# Mutating a minibinder against a Variovorax paradoxus DUF1795 protein

The target was a DUF1795 domain-containing protein from Variovorax paradoxus.

Target sequence: MKLEHGVTINMPVDWIPSNSAGRQAMLGKMMSTSGDAERIARGESTTTTLLARHVGPQPFGTSVRIVSQPHNASEINITTVTEDDLRAYSKQAETLMSNTLRSLNMELLKLSPLRRVKLAGRPALFSEAVETTPRGNLYVRQYIVATSDHNFRVTFHMQDSERATWMPMVELMERSIKLAD

Starting binder: DDEEDEADEEEIEEALEEVQKKVKKALFSPGDNSDEIEKLLEKIEKIAKKIVIRYLNNPDESKEETIMKLRILVQLVEKLEVAEFNKEYLKSQ

In silico complex, binder last:
Amino acid sequence: MKLEHGVTINMPVDWIPSNSAGRQAMLGKMMSTSGDAERIARGESTTTTLLARHVGPQPFGTSVRIVSQPHNASEINITTVTEDDLRAYSKQAETLMSNTLRSLNMELLKLSPLRRVKLAGRPALFSEAVETTPRGNLYVRQYIVATSDHNFRVTFHMQDSERATWMPMVELMERSIKLAD
Amino acid sequence: DDEEDEADEEEIEEALEEVQKKVKKALFSPGDNSDEIEKLLEKIEKIAKKIVIRYLNNPDESKEETIMKLRILVQLVEKLEVAEFNKEYLKSQ
């Protein structure tokens, strides 16, 4: 499957892309009429390039999301970030994520620190988490990877109790990701 | 282009708290509430616009705090989008 900004991923036939795939990032769209607003909105604006899920009745079931964001000076540079800066960023992200989840009657049960890995043959940052919900725990895998023009956030969700079912497919999908630069 | 009166910081904080409560309710409500979810997505959009406009109009406003508020909204949107898609699928069954 070929996506905007030169991203490709192999999708299983029984995973359905959302009709909102390619939905413009809400924040970037609403600020596109002002140069200064556009700069700030672009800094936190994301474009959902792909949202797809396995067909089934599971509300937070099994899904992949790929979002893109143009580079800006305030982003973490994956290749130059120090280990101390990465630890500080991970702690800030944990706090924000935990507070937001609590506001939704969820909890951040576990969150790994961001660590360097490879995705699409490129340096990437990776973390994994377990989130509680009233309807079961979610296992989350997240990558941050970049091309010369864009950062990408790739996120997989699955029911934590169903890891053995979904991880083989998720690993195939992860290995299939390609970025053109 | 529809620029309203600039919201002050207290108005924005109240709106953030209110929308988080409504999103919590919408995510875990039984039955088909996709119309409610669409209304919440629109409300989040308006709050985000107010946050950015306030940042641009106020030189003392912290960039870091503005970004953190927008990140809260992004997380809410992402949870709502998954829930909306699942509820629409279940409705079509």

Every structure and binding outcome here was computed, and nothing was measured.

## L27M, E45P, L76K, N86R

Binder L27 (helix 1) and L76 (helix 3) touched target L104, E45 (helix 2) met target M26, and N86 hydrogen-bonded to target R53 and P59. Per the model, this mutant probably bound far worse than the start. No reliable pose emerged. A helix-breaking proline or a charge beside L104 could have been responsible.

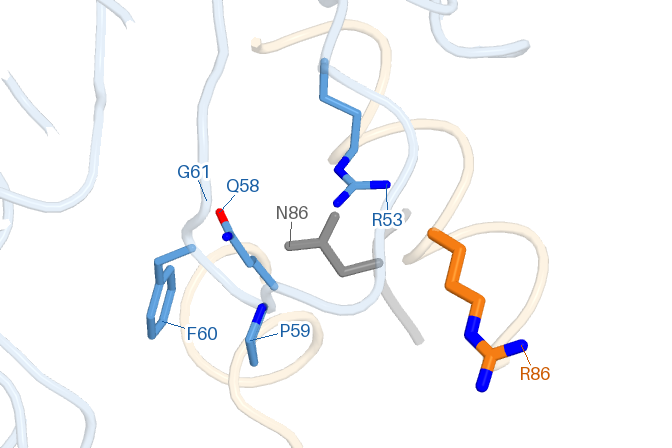
N86R, overlaid on the earlier pose near target R53 and P59, with the old side chain gray, the new one orange and target residues blue. The close-ups each come from a single predicted structure, whose polar contacts are dashed; the description keeps to bonds found in a majority of the models.

## Q20L, V52A, E78K, Y89V

Binder Q20 hydrogen-bonded to target S103, while V52, E78 and Y89 met target I40, R153 and V55, respectively. In the prediction, these mutations seemed to hurt binding. L20 lost the hydrogen bond and K78 the R153 salt bridge, probably outweighing the extra packing by A52 and V89.

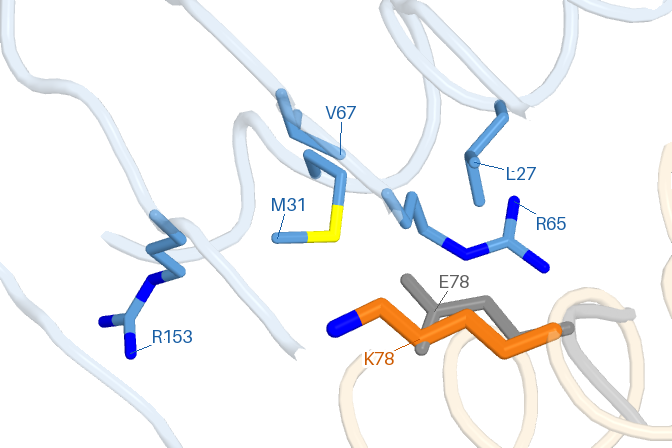
E78K with target R65 and R153.

## K24P, F28A, I53Q, I72V

On helix 1, K24 touched target L104 and N105, and F28 lay against target F60, M106 and T133 to R135. Binder I53 and I72 made little contact. The computed call was weaker binding. A28 held only a backbone hydrogen bond to target R135, so lost aromatic packing was a likely cause, as was proline in a helix.

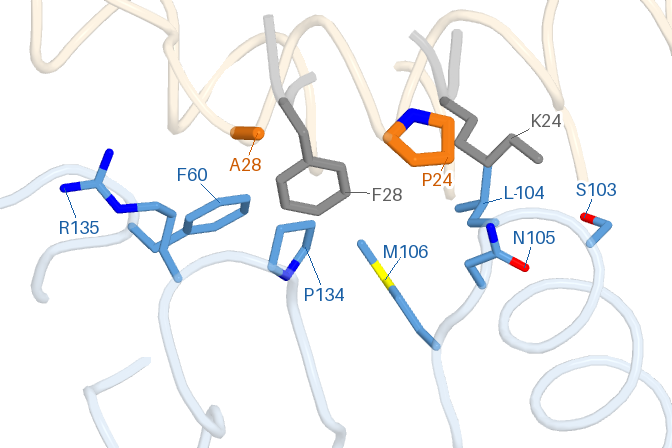
F28A and K24P with target F60, L104 and R135.

## F28V, L76K

Binder F28 and L76 covered the greasy patch around target F60 and L104. The model suggested that affinity fell sharply, and it gave no dependable pose. Shrinking one side chain and charging the other presumably left that patch poorly covered.

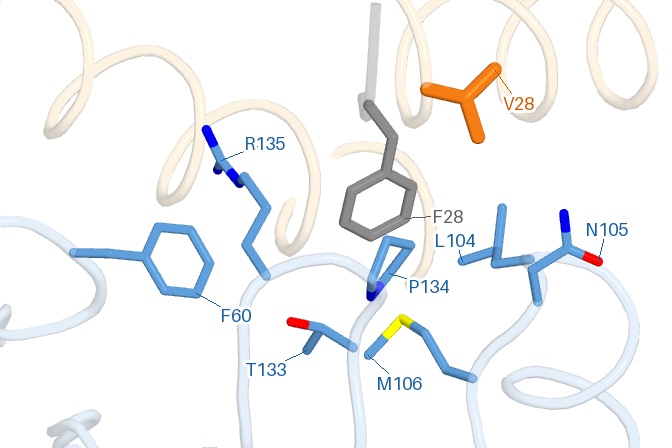
F28V with target F60, M106 and P134.

## L41F, K49R, E78D, N86Y

Binder L41 and K49 hardly reached the target, whereas E78 paired with target R153 and N86 with target R53. Predicted binding suffered. The shorter D78 paired with target R65 instead, and Y86 traded hydrogen bonds for packing on the target's P57 to P59 loop, apparently a poor exchange.

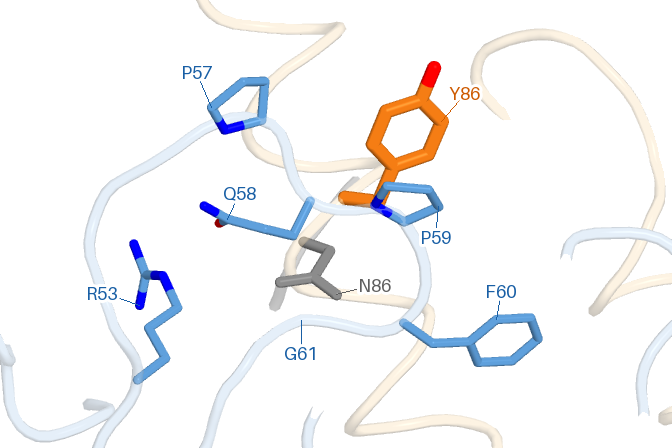
N86Y with target R53, P57, Q58 and P59.

## Q20K, Q75H

Binder Q20 bonded to target S103, and Q75 on helix 3 touched target T100. The model's verdict was about the same binding, so the start remained the reference. K20 lost the bond while H75 added target M97. Either the changes offset each other or neither mattered much.

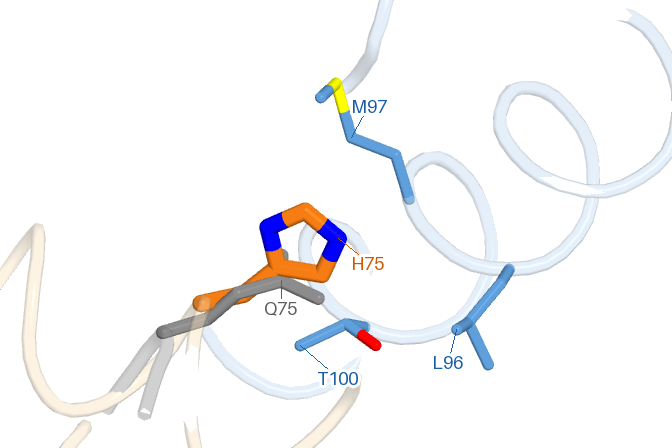
Q75H with target L96, M97 and T100.

## A48R, K49R

On helix 2, A48 touched target M30 and K49 had no lasting partner. Per the model, this pair probably boosted affinity, and it became the reference. R48 still touched M30 and R49 stayed free, so their own contacts did not explain the gain. Elsewhere, binder Y55, K63 and E81 picked up target A37, G35 and L27, respectively.

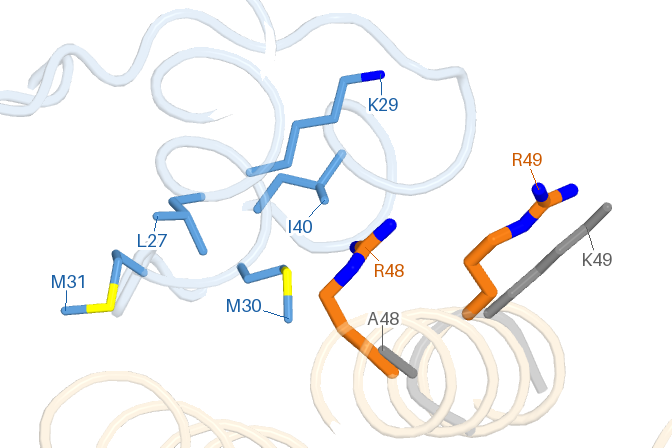
A48R and K49R with target K29, M30 and M31.

## R71K, E81Q, A83L, E84Q

On helix 3, R71 and A83 touched target L96 and P59, while E81 and E84 formed salt bridges with target R65 and R23. These mutations seemed not to matter for modelled binding, and were left behind. Q81 still hydrogen-bonded to R65 and Q84 only grazed R23, suggesting that neither charge was essential.

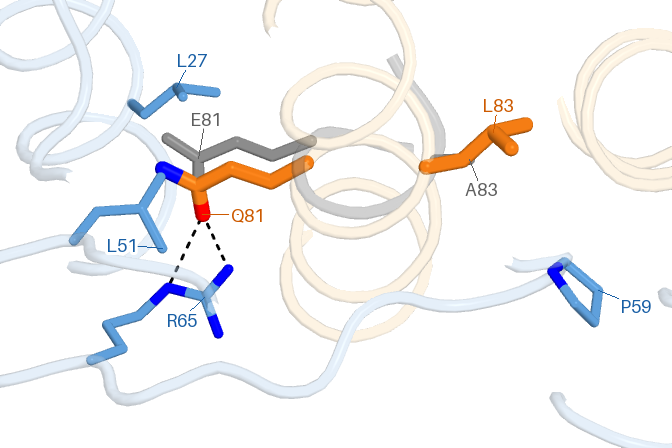
E81Q and A83L with target R65 and P59.

## V52Y, L76Y

Binder V52 rested on target A41, and L76 on target L104. Binding was down in the calculation. The tyrosines added target R42 and T100, but binder Q20 lost its hydrogen bond. Their bulk may have disturbed the fit.

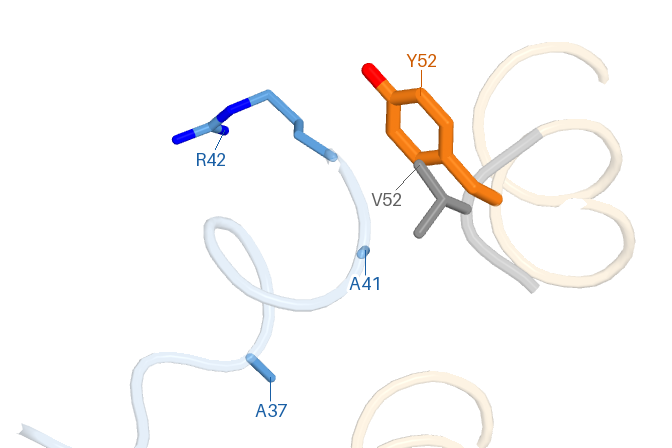
V52Y with target A37, A41 and R42.

## E45V, K79W, E81Y, A83I

Binder E45 and A83 touched target M30 and P59, while K79 and E81 paired with target E131 and R65. The model indicated that affinity probably dropped. W79 packed widely around target L101 and L138, but both salt bridges vanished and binder F28 lost some packing. The added hydrophobic surface apparently could not compensate.

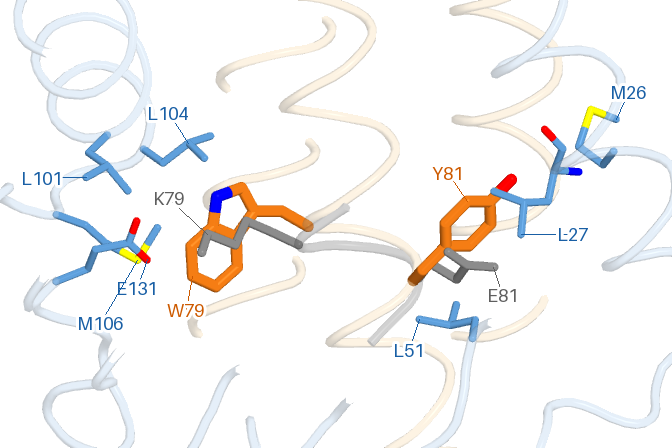
K79W and E81Y with target L51, L101 and E131.

## R48F, K87N

Binder R48 touched target M30, and K87, late in helix 3, touched target Q58. This mutant seemed to hurt predicted binding. F48 kept M30, but N87 had no stable partner and binder V52 and K63 lost contacts. Which mutation mattered was unclear.

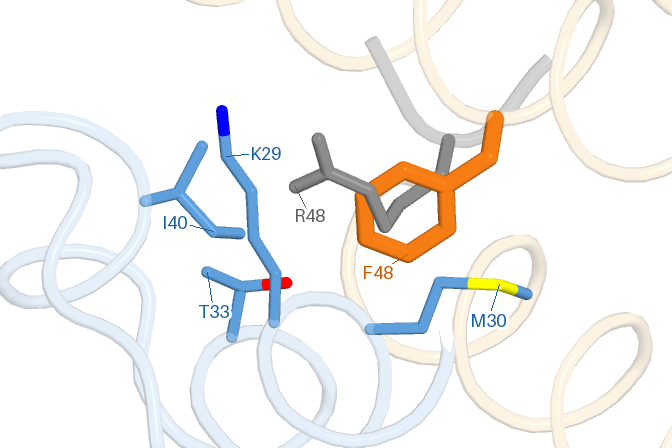
R48F with target K29, M30 and T33.

## K24T, L56Y, E81W, L90M

Binder K24, L56 and L90 touched target L104, A41 and Q58, respectively, and E81 paired with target R65. The computed result was much weaker binding. W81 spread from target R23 to L51 without the salt bridge, T24 lost target N105, and M90 loosened. Since the E81Q mutant had been tolerated, bulk or the accompanying mutations seemed likelier causes than lost charge.

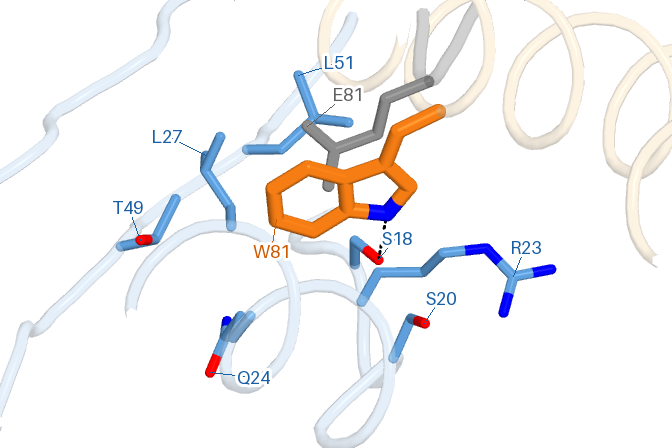
E81W with target R23, Q24, L27 and L51.

## Q20Y, L76D

Binder Q20 and L76 met the neighboring target residues S103 and L104. By the model's estimate, affinity plunged, with no trustworthy pose. As in both L76K mutants, a charge against leucine was the natural suspect, though it was never tested alone.

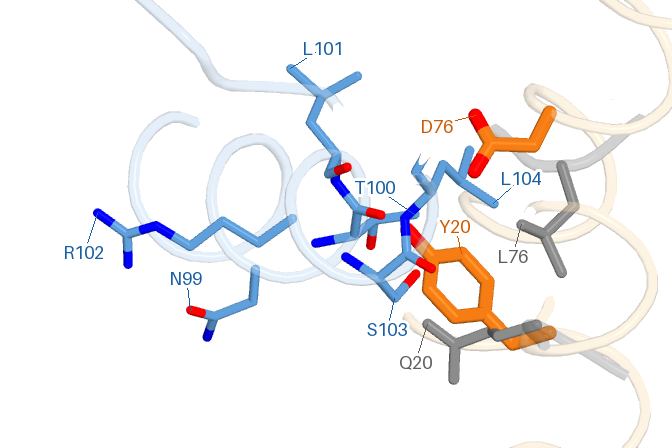
Q20Y and L76D, overlaid on the earlier pose near target S103 and L104.

## Q75K, L76I

Binder Q75 touched target M97 and hydrogen-bonded to target T100, while L76 touched target L104. The pair appeared to weaken modelled binding. I76 kept its contact, but K75 lost the bond and sat near target R153, where like charges probably repelled.

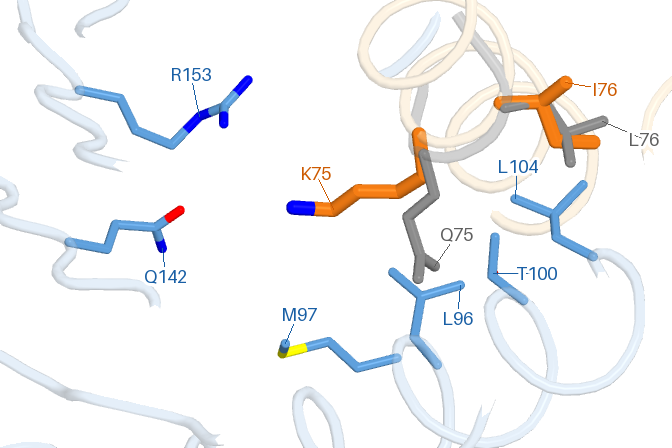
Q75K and L76I with target T100, L104 and R153.

## E45K, V52I, V74E, F85N

Binder E45, V52 and V74 touched target M30, A41 and M31, respectively, and F85 lay across target I16, S18, L51 and R53. The call was that predicted binding went up, making this the reference. E74 formed salt bridges with target R65 and R153, a plausible but unisolated source of the gain. I52 added target E44, K45 only brushed target Q24, and the smaller N85 retained L51 and R53.

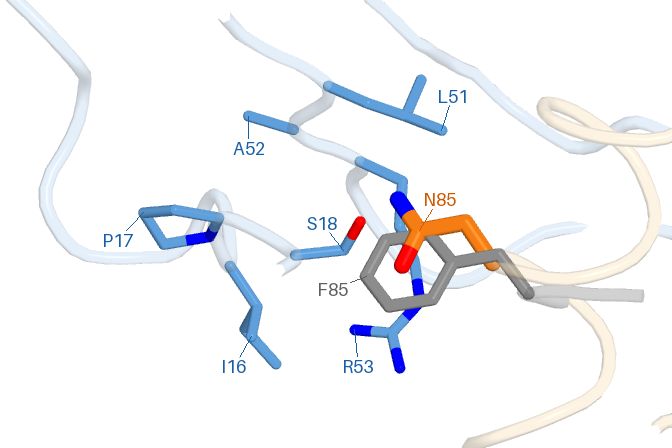
F85N with target I16, S18, L51 and R53.

## K24R, N86E

Binder K24 touched target L104 and N105, and N86 hydrogen-bonded to the target backbone at G56, P57 and P59. Per the model, affinity probably declined. R24 added target S103 and E86 paired with target R135, but the original loop bonds disappeared. Unlike asparagine's amide, a carboxylate cannot donate to backbone carbonyls, which may explain the loss.

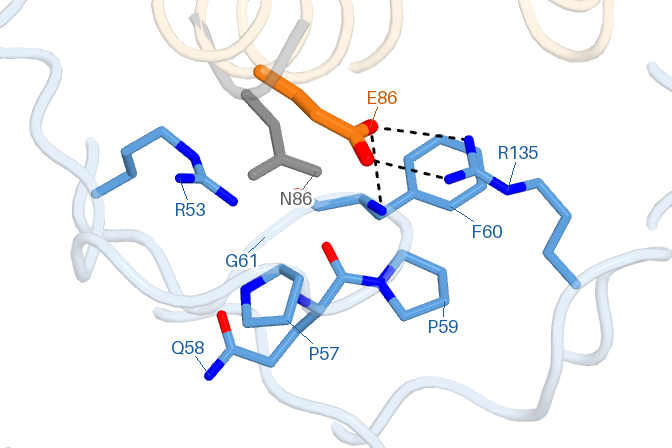
N86E with target P57, P59, F60 and R135.

## F28R, V77L, E81G, L90H

Binder F28 covered target P59, F60 and M106, V77 grazed target R65, E81 paired with target R23 and R65, and L90 touched target Q58. These mutations seemed to hurt computed binding badly. The pose shifted, R28 held only target P134, and G81 lost the salt bridges. Removing the aromatic anchor and putting glycine in a helix likely both contributed.

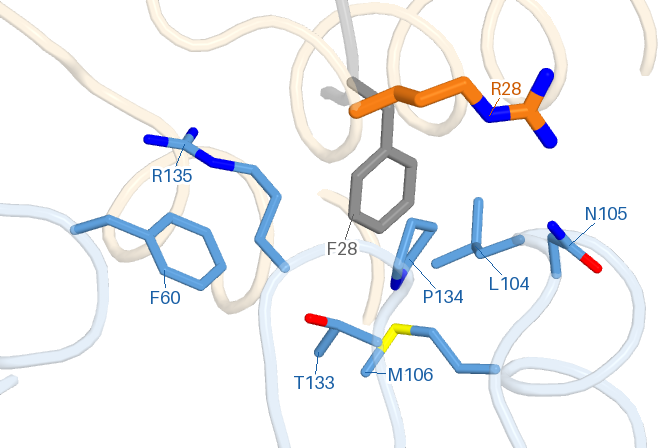
F28R with target F60, M106 and P134.

## R48L, K63R, K79Y, L90H

Binder K63 and K79 paired with target D36 and E131, R48 skimmed target A25 and E44, and L90 touched target Q58. The prediction put binding far down. L48, Y79 and H90 gained packing, and R63, Y79 and H90 made hydrogen bonds, but both salt bridges were gone. As with K79W, an aromatic seemed a poor substitute for lysine.

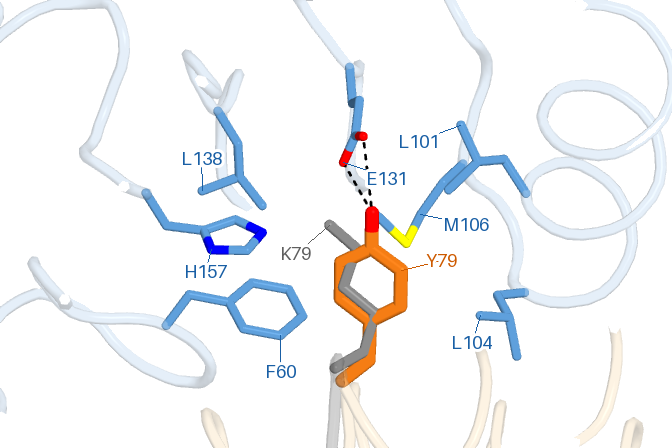
K79Y with target F60, L101, M106 and E131.

## The best design and what the predictions favor

The best design carried A48R and K49R plus E45K, V52I, V74E and F85N. It was predicted to bind far better than the start, with a confidently modelled interface.

Its sequence: DDEEDEADEEEIEEALEEVQKKVKKALFSPGDNSDEIEKLLEKIKKIRRKIIIRYLNNPDESKEETIMKLRILEQLVEKLEVAENNKEYLKSQ

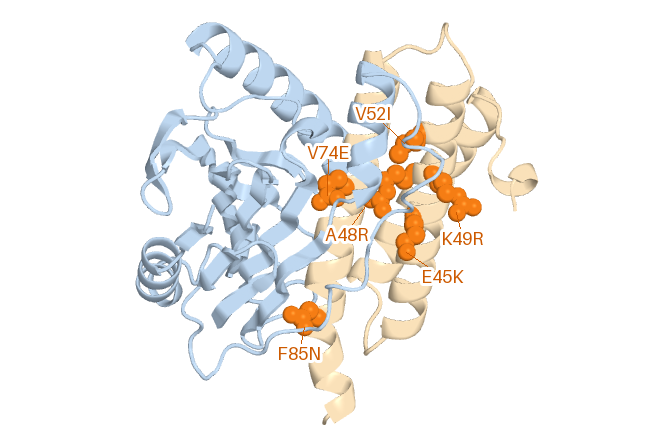
The whole final complex, with the target pale blue, the binder pale orange and side chains changed from the start as orange spheres.

Mutations always came in groups, so any single assignment is an inference. The predictions favored hydrophobic cover for target F60, L104 and M106, from binder F28 and L76. They favored acids at binder 74 and 78 facing target R65 and R153, and lysines at 79 and 63 facing target E131 and D36. Binder N86 suited the target's G56 to P59 backbone, Q75 suited target T100, and I52 suited target A41. The best design also kept binder R48 and R49, though contacts did not clearly explain their benefit.

The predictions argued against charging binder 76, replacing F28, placing lysine near target R153, putting proline or glycine in the helices, and trading salt bridges for bulky aromatics.